# Shaping a minibinder against a molybdopterin converting factor

The target is molybdopterin converting factor subunit 1 from Alicyclobacillus, and the sequence used here may represent one domain of the protein.

Target sequence: MQLRIALFANLREHFQTRELTLTVPNGTTVAQLLPILCEEYPEAKPSLEKVMVAVNQVLVPAQTVLQETDEIALLPPVGGGSPGLEENTRLRISPVPLVVEDAYRELEDVNHGGTVLFVGTVREWTRDRQTLYLSYEAYDPMALSQMHQIQQDVERQFPGITTLQWHRIGKLTPLDIAVICGASSPHRKQAFEAASLLIERLKKEVAIWKKEVYVDGDSVWQANAQSTDVDKI

The binding site comprises an exposed β-strand and the helices and loops around it. A 73-residue minibinder pairs its first strand with this target strand and rests its second helix on the neighboring surface.

Starting binder: MEEVDEDEEEPVPEEIKEIKRENPGLEFLMALSDKYEIETVFLIEYGDRDIVYFKRRGQWYALDLSKNTIRRL

In silico complex, binder last:
Amino acid sequence: MQLRIALFANLREHFQTRELTLTVPNGTTVAQLLPILCEEYPEAKPSLEKVMVAVNQVLVPAQTVLQETDEIALLPPVGGGSPGLEENTRLRISPVPLVVEDAYRELEDVNHGGTVLFVGTVREWTRDRQTLYLSYEAYDPMALSQMHQIQQDVERQFPGITTLQWHRIGKLTPLDIAVICGASSPHRKQAFEAASLLIERLKKEVAIWKKEVYVDGDSVWQANAQSTDVDKI
Amino acid sequence: MEEVDEDEEEPVPEEIKEIKRENPGLEFLMALSDKYEIETVFLIEYGDRDIVYFKRRGQWYALDLSKNTIRRL
Repeated sequence: MQLRIALFANLREHFQTRELTLTVPNGTTVAQLLPILCEEYPEAKPSLEKVMVAVNQVLVPAQTVLQETDEIALLPPVGGGSPGLEENTRLRISPVPLVVEDAYRELEDVNHGGTVLFVGTVREWTRDRQTLYLSYEAYDPMALSQMHQIQQDVERQFPGITTLQWHRIGKLTPLDIAVICGASSPHRKQAFEAASLLIERLKKEVAIWKKEVYVDGDSVWQANAQSTDVDKI
Repeated sequence: MEEVDEDEEEPVPEEIKEIKRENPGLEFLMALSDKYEIETVFLIEYGDRDIVYFKRRGQWYALDLSKNTIRRL
């Protein structure tokens, strides 16, 4: 059977393509896929050792049997997610700039007395390296599904709260807005707790990666997961 | 807050420093909001700094947590 395999982040650059076509035996499992790829592409073996395999936009067990009709993606390490989405304006993966006022208006509720927004911008310095730009990439269907699961969990934990998760993709320079997470609540404390939880979970779990490009010409792909340093507060 | 001059960056008042010492992390923002009746808070991760923008009595303030300074906008 012939499989079509989508590639993201450093994998896309290593293979110099967005998609591979691979012929495998019928009944090939996820566990068998990676060894076959390593045999076909021995120079990619270091990049393939820690990848995760998504099938139809979810991470699956290694014994999962692949079908020719499956949507298959190789992902750098990320958190898990659930399928099943409907259109939702409070969840967004955007190739265009995020606007804080629009996020605030989306959260407005005449019955809510507390609104909290976390607005993440691109840093100019990472350790002692100066950032020229970031390039964000997402696996949009999976990322939106993961954001939806986070939304449901947080809104269930805080009944009556309204939440928002917007993430920018593409090329960003220092001071550009990469992410907006926010909550609006009848109770101020809940808005703070929810906004903090949203950004922590989004960065840890969602299928979004960034490439940092430095002024000195070096670059690195990273998972979006960076610890939120609460000691800065 | 009324002692903070417009467009002038000043050291954070001692009352706010005390709130931060007694309430680390997210609880600082909640305690600040309760004491000063703040309803809207924007926490912006800005490069190497965290800046809290908040509105109180019709006035916007910028609290720079990395420099421990405050400015009325």

All structures and effects on binding described here are computed estimates, untested by experiment. Each variant is compared with its parent, the best design up to that point.

## The paired strand and the adjoining helix

Against the starting design, F42I is predicted to win on binding by a large margin. In strand 1, the binder's Phe42 lies against target Tyr104 and Leu117, whereas isoleucine keeps Leu117 and exchanges Tyr104 for Val100. A β-branched side chain suits a strand and may fit this aliphatic patch better than a ring. The gain comes despite the loss of a salt bridge between binder Asp34 and target Arg188, and F42I is carried forward.

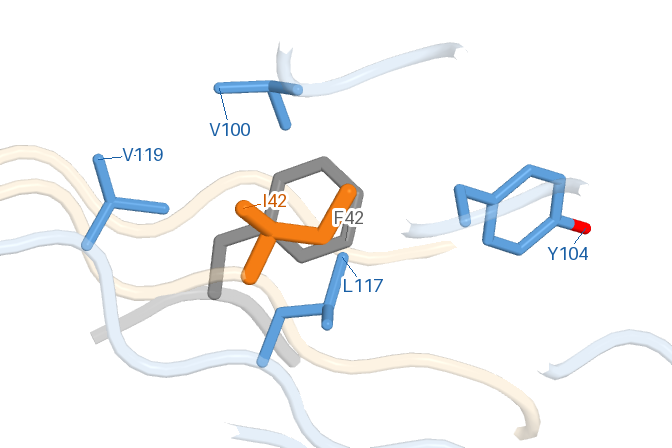
F42I beside target Val100, Tyr104, Leu117 and Val119, with the old side chain gray, the new one orange and target residues blue. Throughout, dashed lines are the polar contacts of just the one model drawn; the discussion ignores those that don't recur across predictions.

The modeled interface with S33A is about as favorable as the parent's. Serine and alanine at this helix 2 position both contact target Phe192, so the hydroxyl appears dispensable. Binder Asp34 regains its salt bridge, and hydrogen bonds form from binder Ile38 and Glu45 to target Arg188 and Val230, respectively, without evident benefit. The parent is retained.

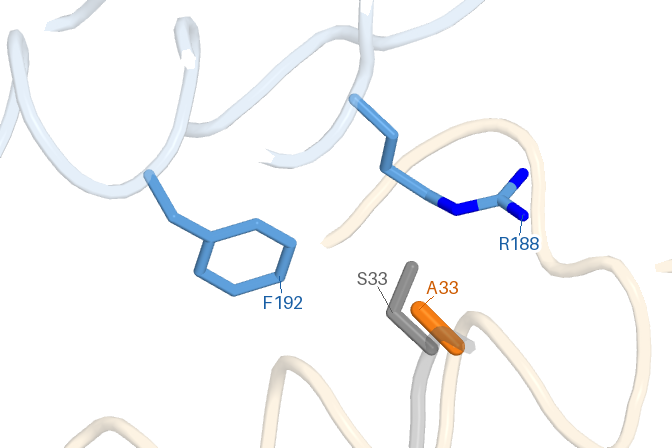
S33A beside target Arg188 and Phe192.

Once L26E and I42H are made together, the predicted interaction is severely undermined. In the parent, Leu26 of helix 2 touches target Phe118 and Phe192, while binder Ile42 touches target Val100 and Leu117. The variant cannot be placed reliably on the target. Polar groups probably suit these hydrophobic surfaces poorly, but the two effects cannot be separated. Neither mutation is kept.

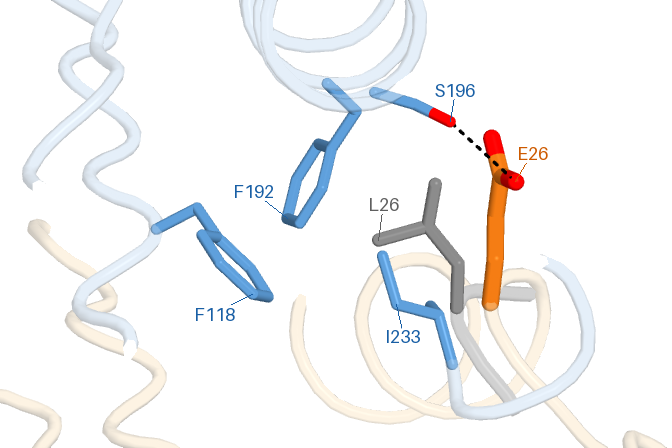
L26E with target Phe118, Phe192, Ser196 and Ile233.

With E45N, the complex is expected to form less readily. Asparagine preserves the backbone hydrogen bonds from this strand 1 position to target Val119 and Thr121, and adds a contact with target Asp229. The contacts therefore do not explain the decline, although the lost negative charge may matter. Glu45 stays.

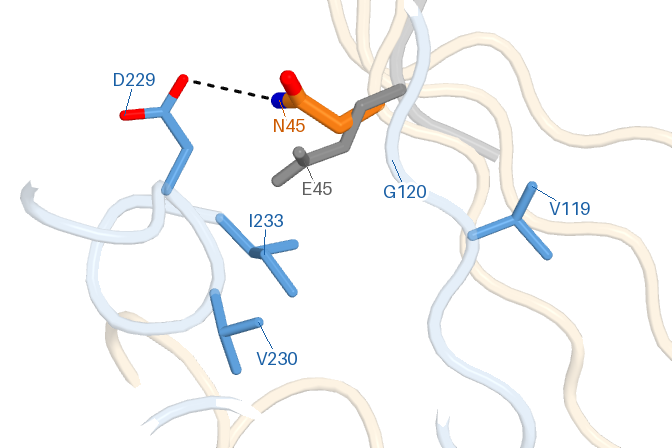
E45N with target Val119, Gly120, Asp229, Val230 and Ile233.

Together, L26D and M30Q leave the binder's predicted hold much looser, and no dependable bound arrangement emerges. Both mutations lie in helix 2, where Leu26 normally covers target Phe118 and Phe192, and Met30 covers target Lys189 and Phe192. Making this helix face polar plausibly removes the benefit of burying those aromatic rings. The pair is discarded.

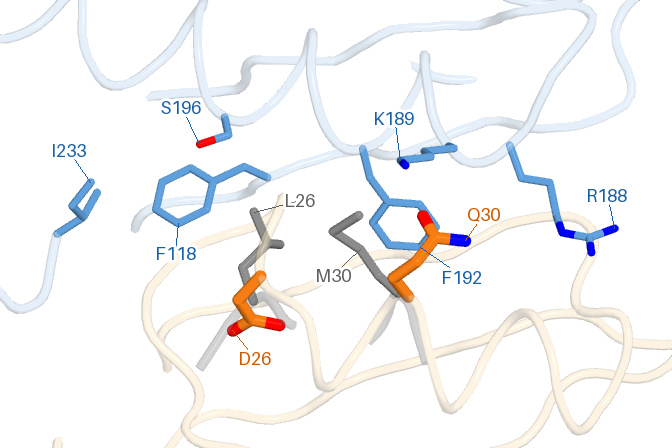
M30Q and L26D with target Phe118, Arg188, Lys189, Phe192, Ser196 and Ile233.

Against the parent, S33M with I44S is predicted to lose heavily. The longer side chain at binder position 33 meets target Arg188 instead of Phe192, while serine in strand 1 only grazes target Val119, which Ile44 had covered. The binder also loses the contacts of Leu26 with target Phe118 and Ile42 with target Val100, and the backbone pairing of Glu45 with target Thr121. Either added bulk in the helix or lost packing in the strand could shift the interface this way, and neither mutation is kept.

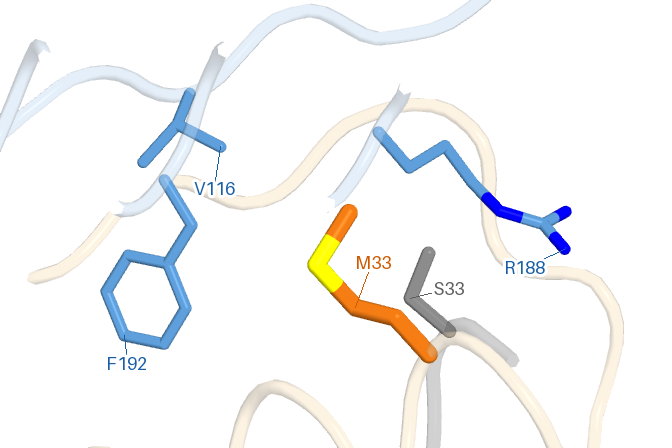
S33M beside target Val116, Arg188 and Phe192.

## The binder's sheet, the target's tail and target Tyr104

The modeled interface with V12T and D50Y is better than the parent's. Binder position 12 lies in a loop and has no lasting target contact with either side chain. In strand 2, Asp50 scarcely reaches the target's C-terminal tail, whereas tyrosine lies against its Lys232 and Ile233 and hydrogen-bonds to the backbone of its Asp229. A ring with a polar tip can serve both purposes, which makes D50Y the likelier contributor, although it is not tested alone. Both mutations are carried forward.

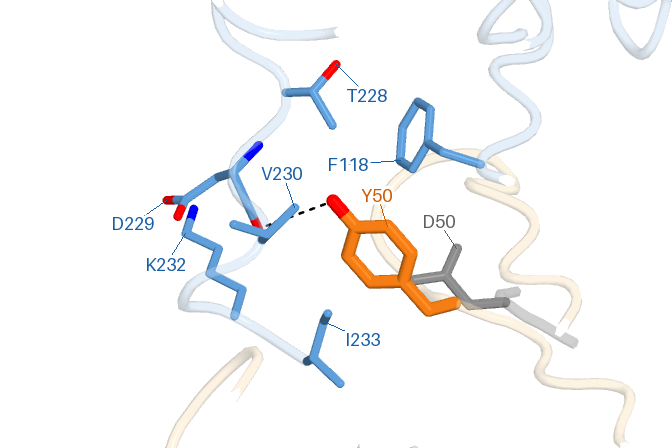
D50Y with target Phe118, Thr228, Asp229, Val230, Lys232 and Ile233.

Once T40A is made, the predicted interaction is strengthened. Alanine in strand 1 touches the same target residues as threonine, Tyr104 and Thr115, and binder Tyr50 gains a contact with target Val230. The local contacts offer no clear explanation, but a smaller side chain without a hydroxyl may let the sheet settle more comfortably. T40A joins the parent.

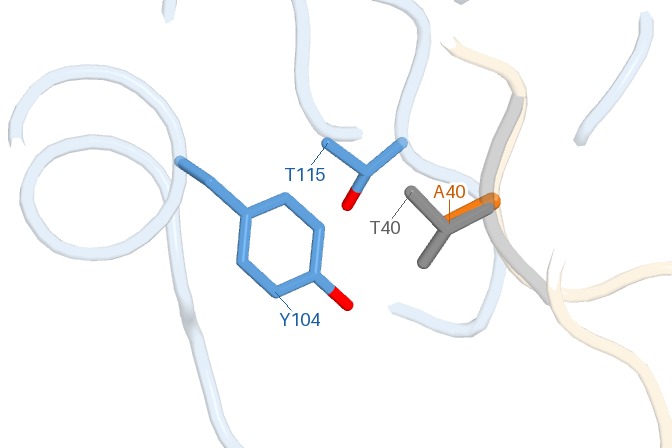
T40A beside target Tyr104 and Thr115.

With W60L, the complex is expected to form far less readily. Trp60 extends from binder strand 3 to target Tyr104, whereas leucine makes no persistent contact with the target. Binder Tyr50 also loses its hydrogen bond to target Asp229. The broad indole ring probably supplies reach and aromatic packing that leucine cannot, so Trp60 is retained.

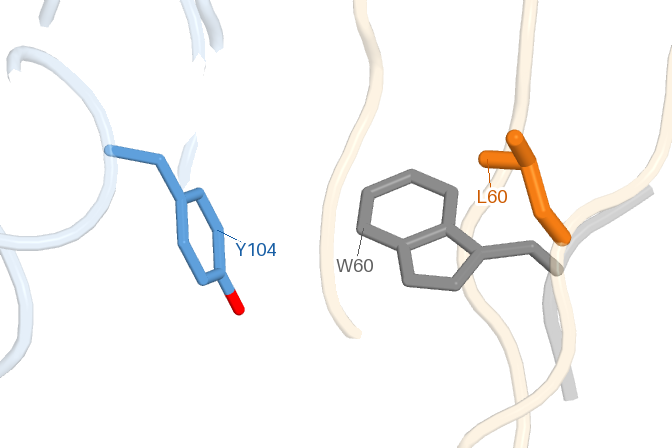
W60L with target Tyr104.

Combining I38V with Y50S leaves the predicted hold looser. In the binder loop before strand 1, Ile38 makes a backbone hydrogen bond to target Arg188, while valine only brushes target Gly113 and Arg188. Serine at position 50 gives up all of the tyrosine's contacts with target Phe118 and the tail. Binder Gly25 gains a backbone bond to target Ile233, and binder Ser33 and Asp34 engage Arg188, but these do not compensate. The result fits a useful role for the tyrosine ring, though I38V may share in the loss. Both mutations are dropped.

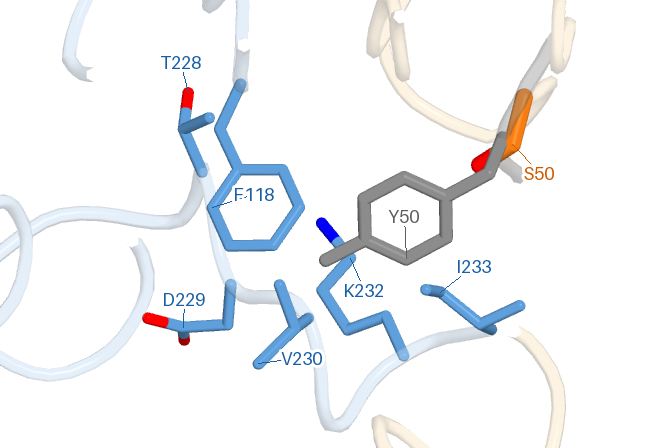
Y50S with target Phe118, Thr228, Asp229, Val230, Lys232 and Ile233.

## The helix face, the loops and the ends of the paired strand

Against the parent, L26E with E37S likely loses on predicted binding. Binder Leu26 now contacts target Phe192 and Val230. Glutamate keeps only Val230 and brings its negative charge close to that of target Asp231. Binder loop position 37 has only marginal contact with target Arg188 before and after, while binder Tyr50 slips off target Phe118 and Val230. Lost packing and repulsion at position 26 are the more plausible causes, in keeping with the earlier variants carrying an acid there. The parent stands.

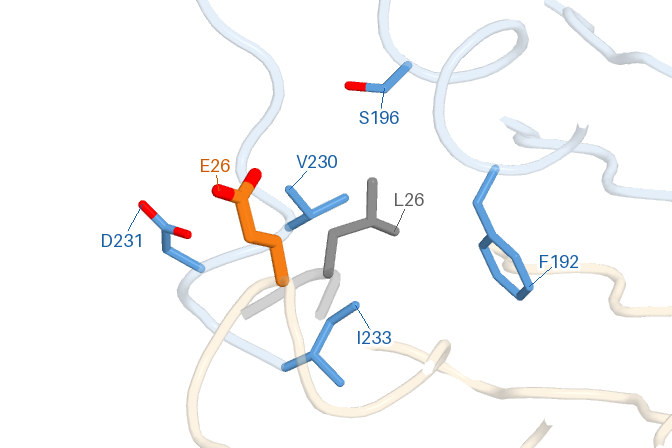
L26E with target Phe192, Ser196, Val230, Asp231 and Ile233.

The modeled interface with S66N is roughly equal to the parent's. Neither serine nor asparagine in this binder loop stays in contact with the target, so exchanging one small polar group for another presumably matters little. The mutation is not adopted.

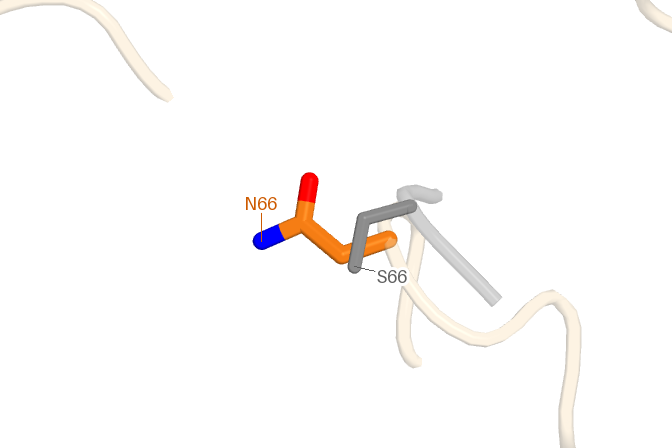
S66N, with no target residue near enough to be drawn.

Once E39R is made, the predicted interaction is weakened. At the start of binder strand 1, arginine keeps the backbone pairing with target Thr115 and adds a contact with target Gly113. Binder Ser33 and Asp34 gain bonds to target Arg188, but binder Tyr50 loses target Phe118 and Val230. Reversing the charge may alter how the sheet sits, at a cost to distant packing. Glu39 is retained.

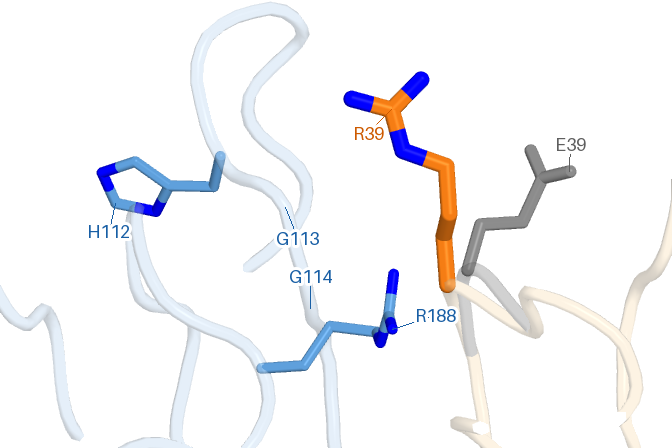
E39R with target His112, Gly113, Gly114 and Arg188.

With E39K, the complex is also expected to form less readily. The backbone bond to target Thr115 survives and the same bonds to target Arg188 appear, while binder Tyr50 loses packing against target Phe118, Asp229 and Val230. The similar behavior of two basic residues suggests that positive charge, or the loss of the acid, is unfavorable here. The parent is again unchanged.

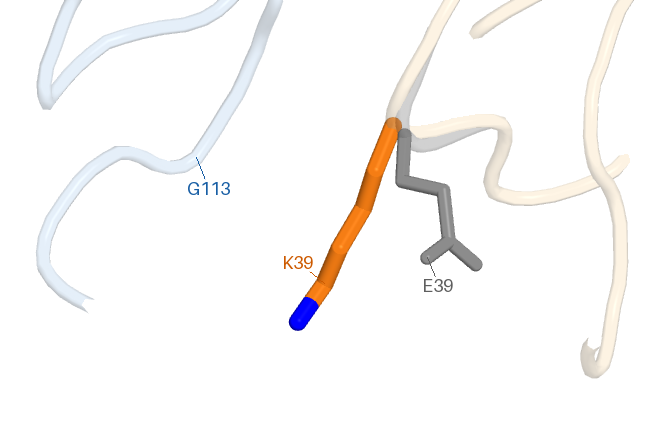
E39K beside target Gly113.

G47A leaves the binder's predicted hold looser. Gly47, in the loop after strand 1, only skims target Arg123, and alanine makes similarly faint contact with target Thr121 and Arg123. Binder Tyr50 loses its contact with target Phe118. Glycine tolerates backbone angles that are costly for alanine, so the mutation may strain the turn leading to Tyr50. Gly47 stays.

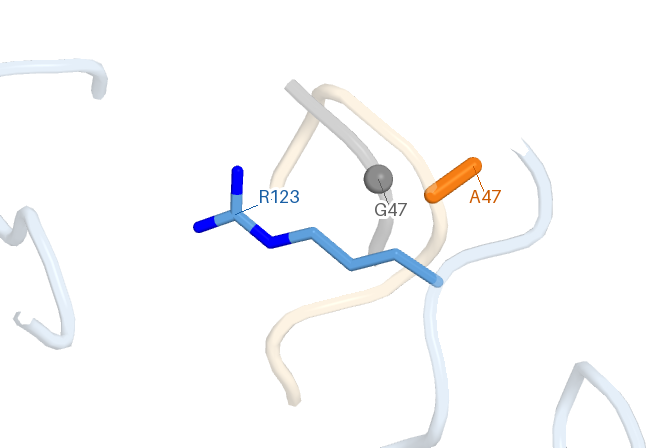
G47A beside target Arg123.

Against the parent, L29P is predicted to lose by a wide margin. Leu29 in binder helix 2 spans target Phe192 and Ile233, whereas proline reaches only Phe192. A new contact between binder Lys20 and target Ile233 does not make up the difference. Proline also lacks the amide hydrogen needed for helical hydrogen bonding and probably distorts the helix. The mutation is discarded.

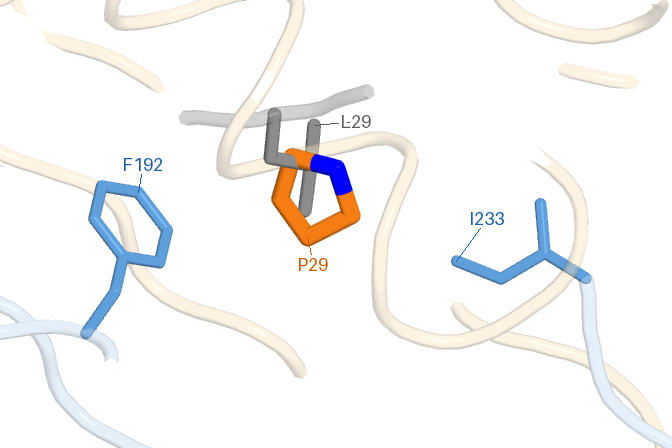
L29P with target Phe192 and Ile233.

The modeled interface with E45D is about as good as the parent's. In this parent, binder Glu45 forms a salt bridge with target Arg123, which aspartate preserves along with backbone bonds to target Val119 and Thr121. Packing is redistributed: binder positions 45 and 50 lose target Phe118 as Leu26 and Leu29 gain it, and Tyr50 covers less of the tail. The contrast with E45N suggests that charge matters more than length, although that variant has an earlier parent without the salt bridge. Glu45 is retained.

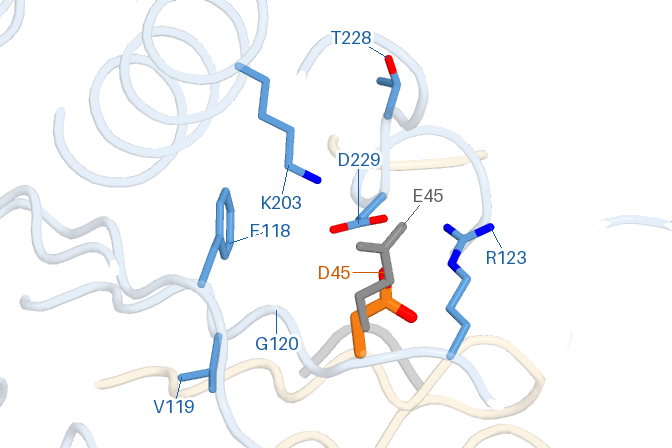
E45D with target Phe118, Val119, Gly120, Arg123, Lys203, Thr228 and Asp229.

## The whole interface

The best design carries V12T, T40A, F42I and D50Y. It is predicted to bind far better than the starting design, and its interface is modeled with confidence.

Final binder: MEEVDEDEEEPTPEEIKEIKRENPGLEFLMALSDKYEIEAVILIEYGDRYIVYFKRRGQWYALDLSKNTIRRL

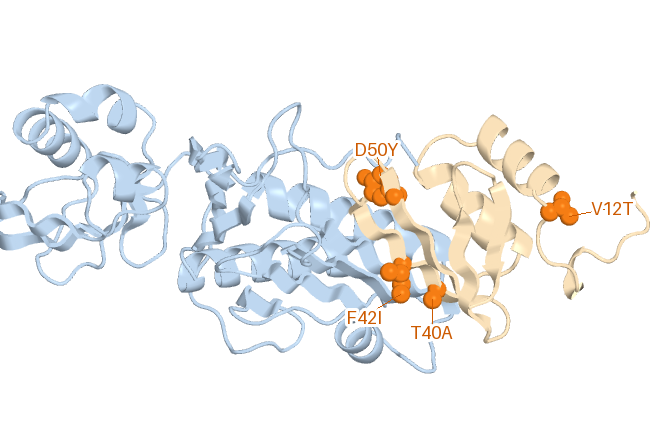
The final complex, with the target pale blue, the binder pale orange and the side chains that differ from the start as orange spheres.

The predictions favor a binder whose strand, from position 39 to 45, pairs with the backbone of target Thr115, Leu117 and Val119. Along this binder strand, they favor a small residue at 40, isoleucine over phenylalanine at 42, and acidic residues at 39 and 45, with hydrophobic side chains retained at 41, 43 and 44. Large aromatic residues extend the contact: binder Trp60 reaches target Tyr104, and binder Tyr50 reaches target Phe118 and the tail. On the binder's helix, Leu26, Leu29 and Met30 provide a nonpolar face for target Phe192, and either serine or alanine serves at 33.

The models disfavor proline at binder position 29, basic residues at 39, asparagine at 45, alanine in place of Gly47 and leucine in place of Trp60. On the less direct evidence of paired mutations, they also argue against acids at 26, polar replacements at 30, 42 and 44, bulk at 33 and a small side chain at 50. Added polar bonds to target Arg188 accompany no predicted improvement, so preserving the hydrophobic packing around the paired strand appears to matter more.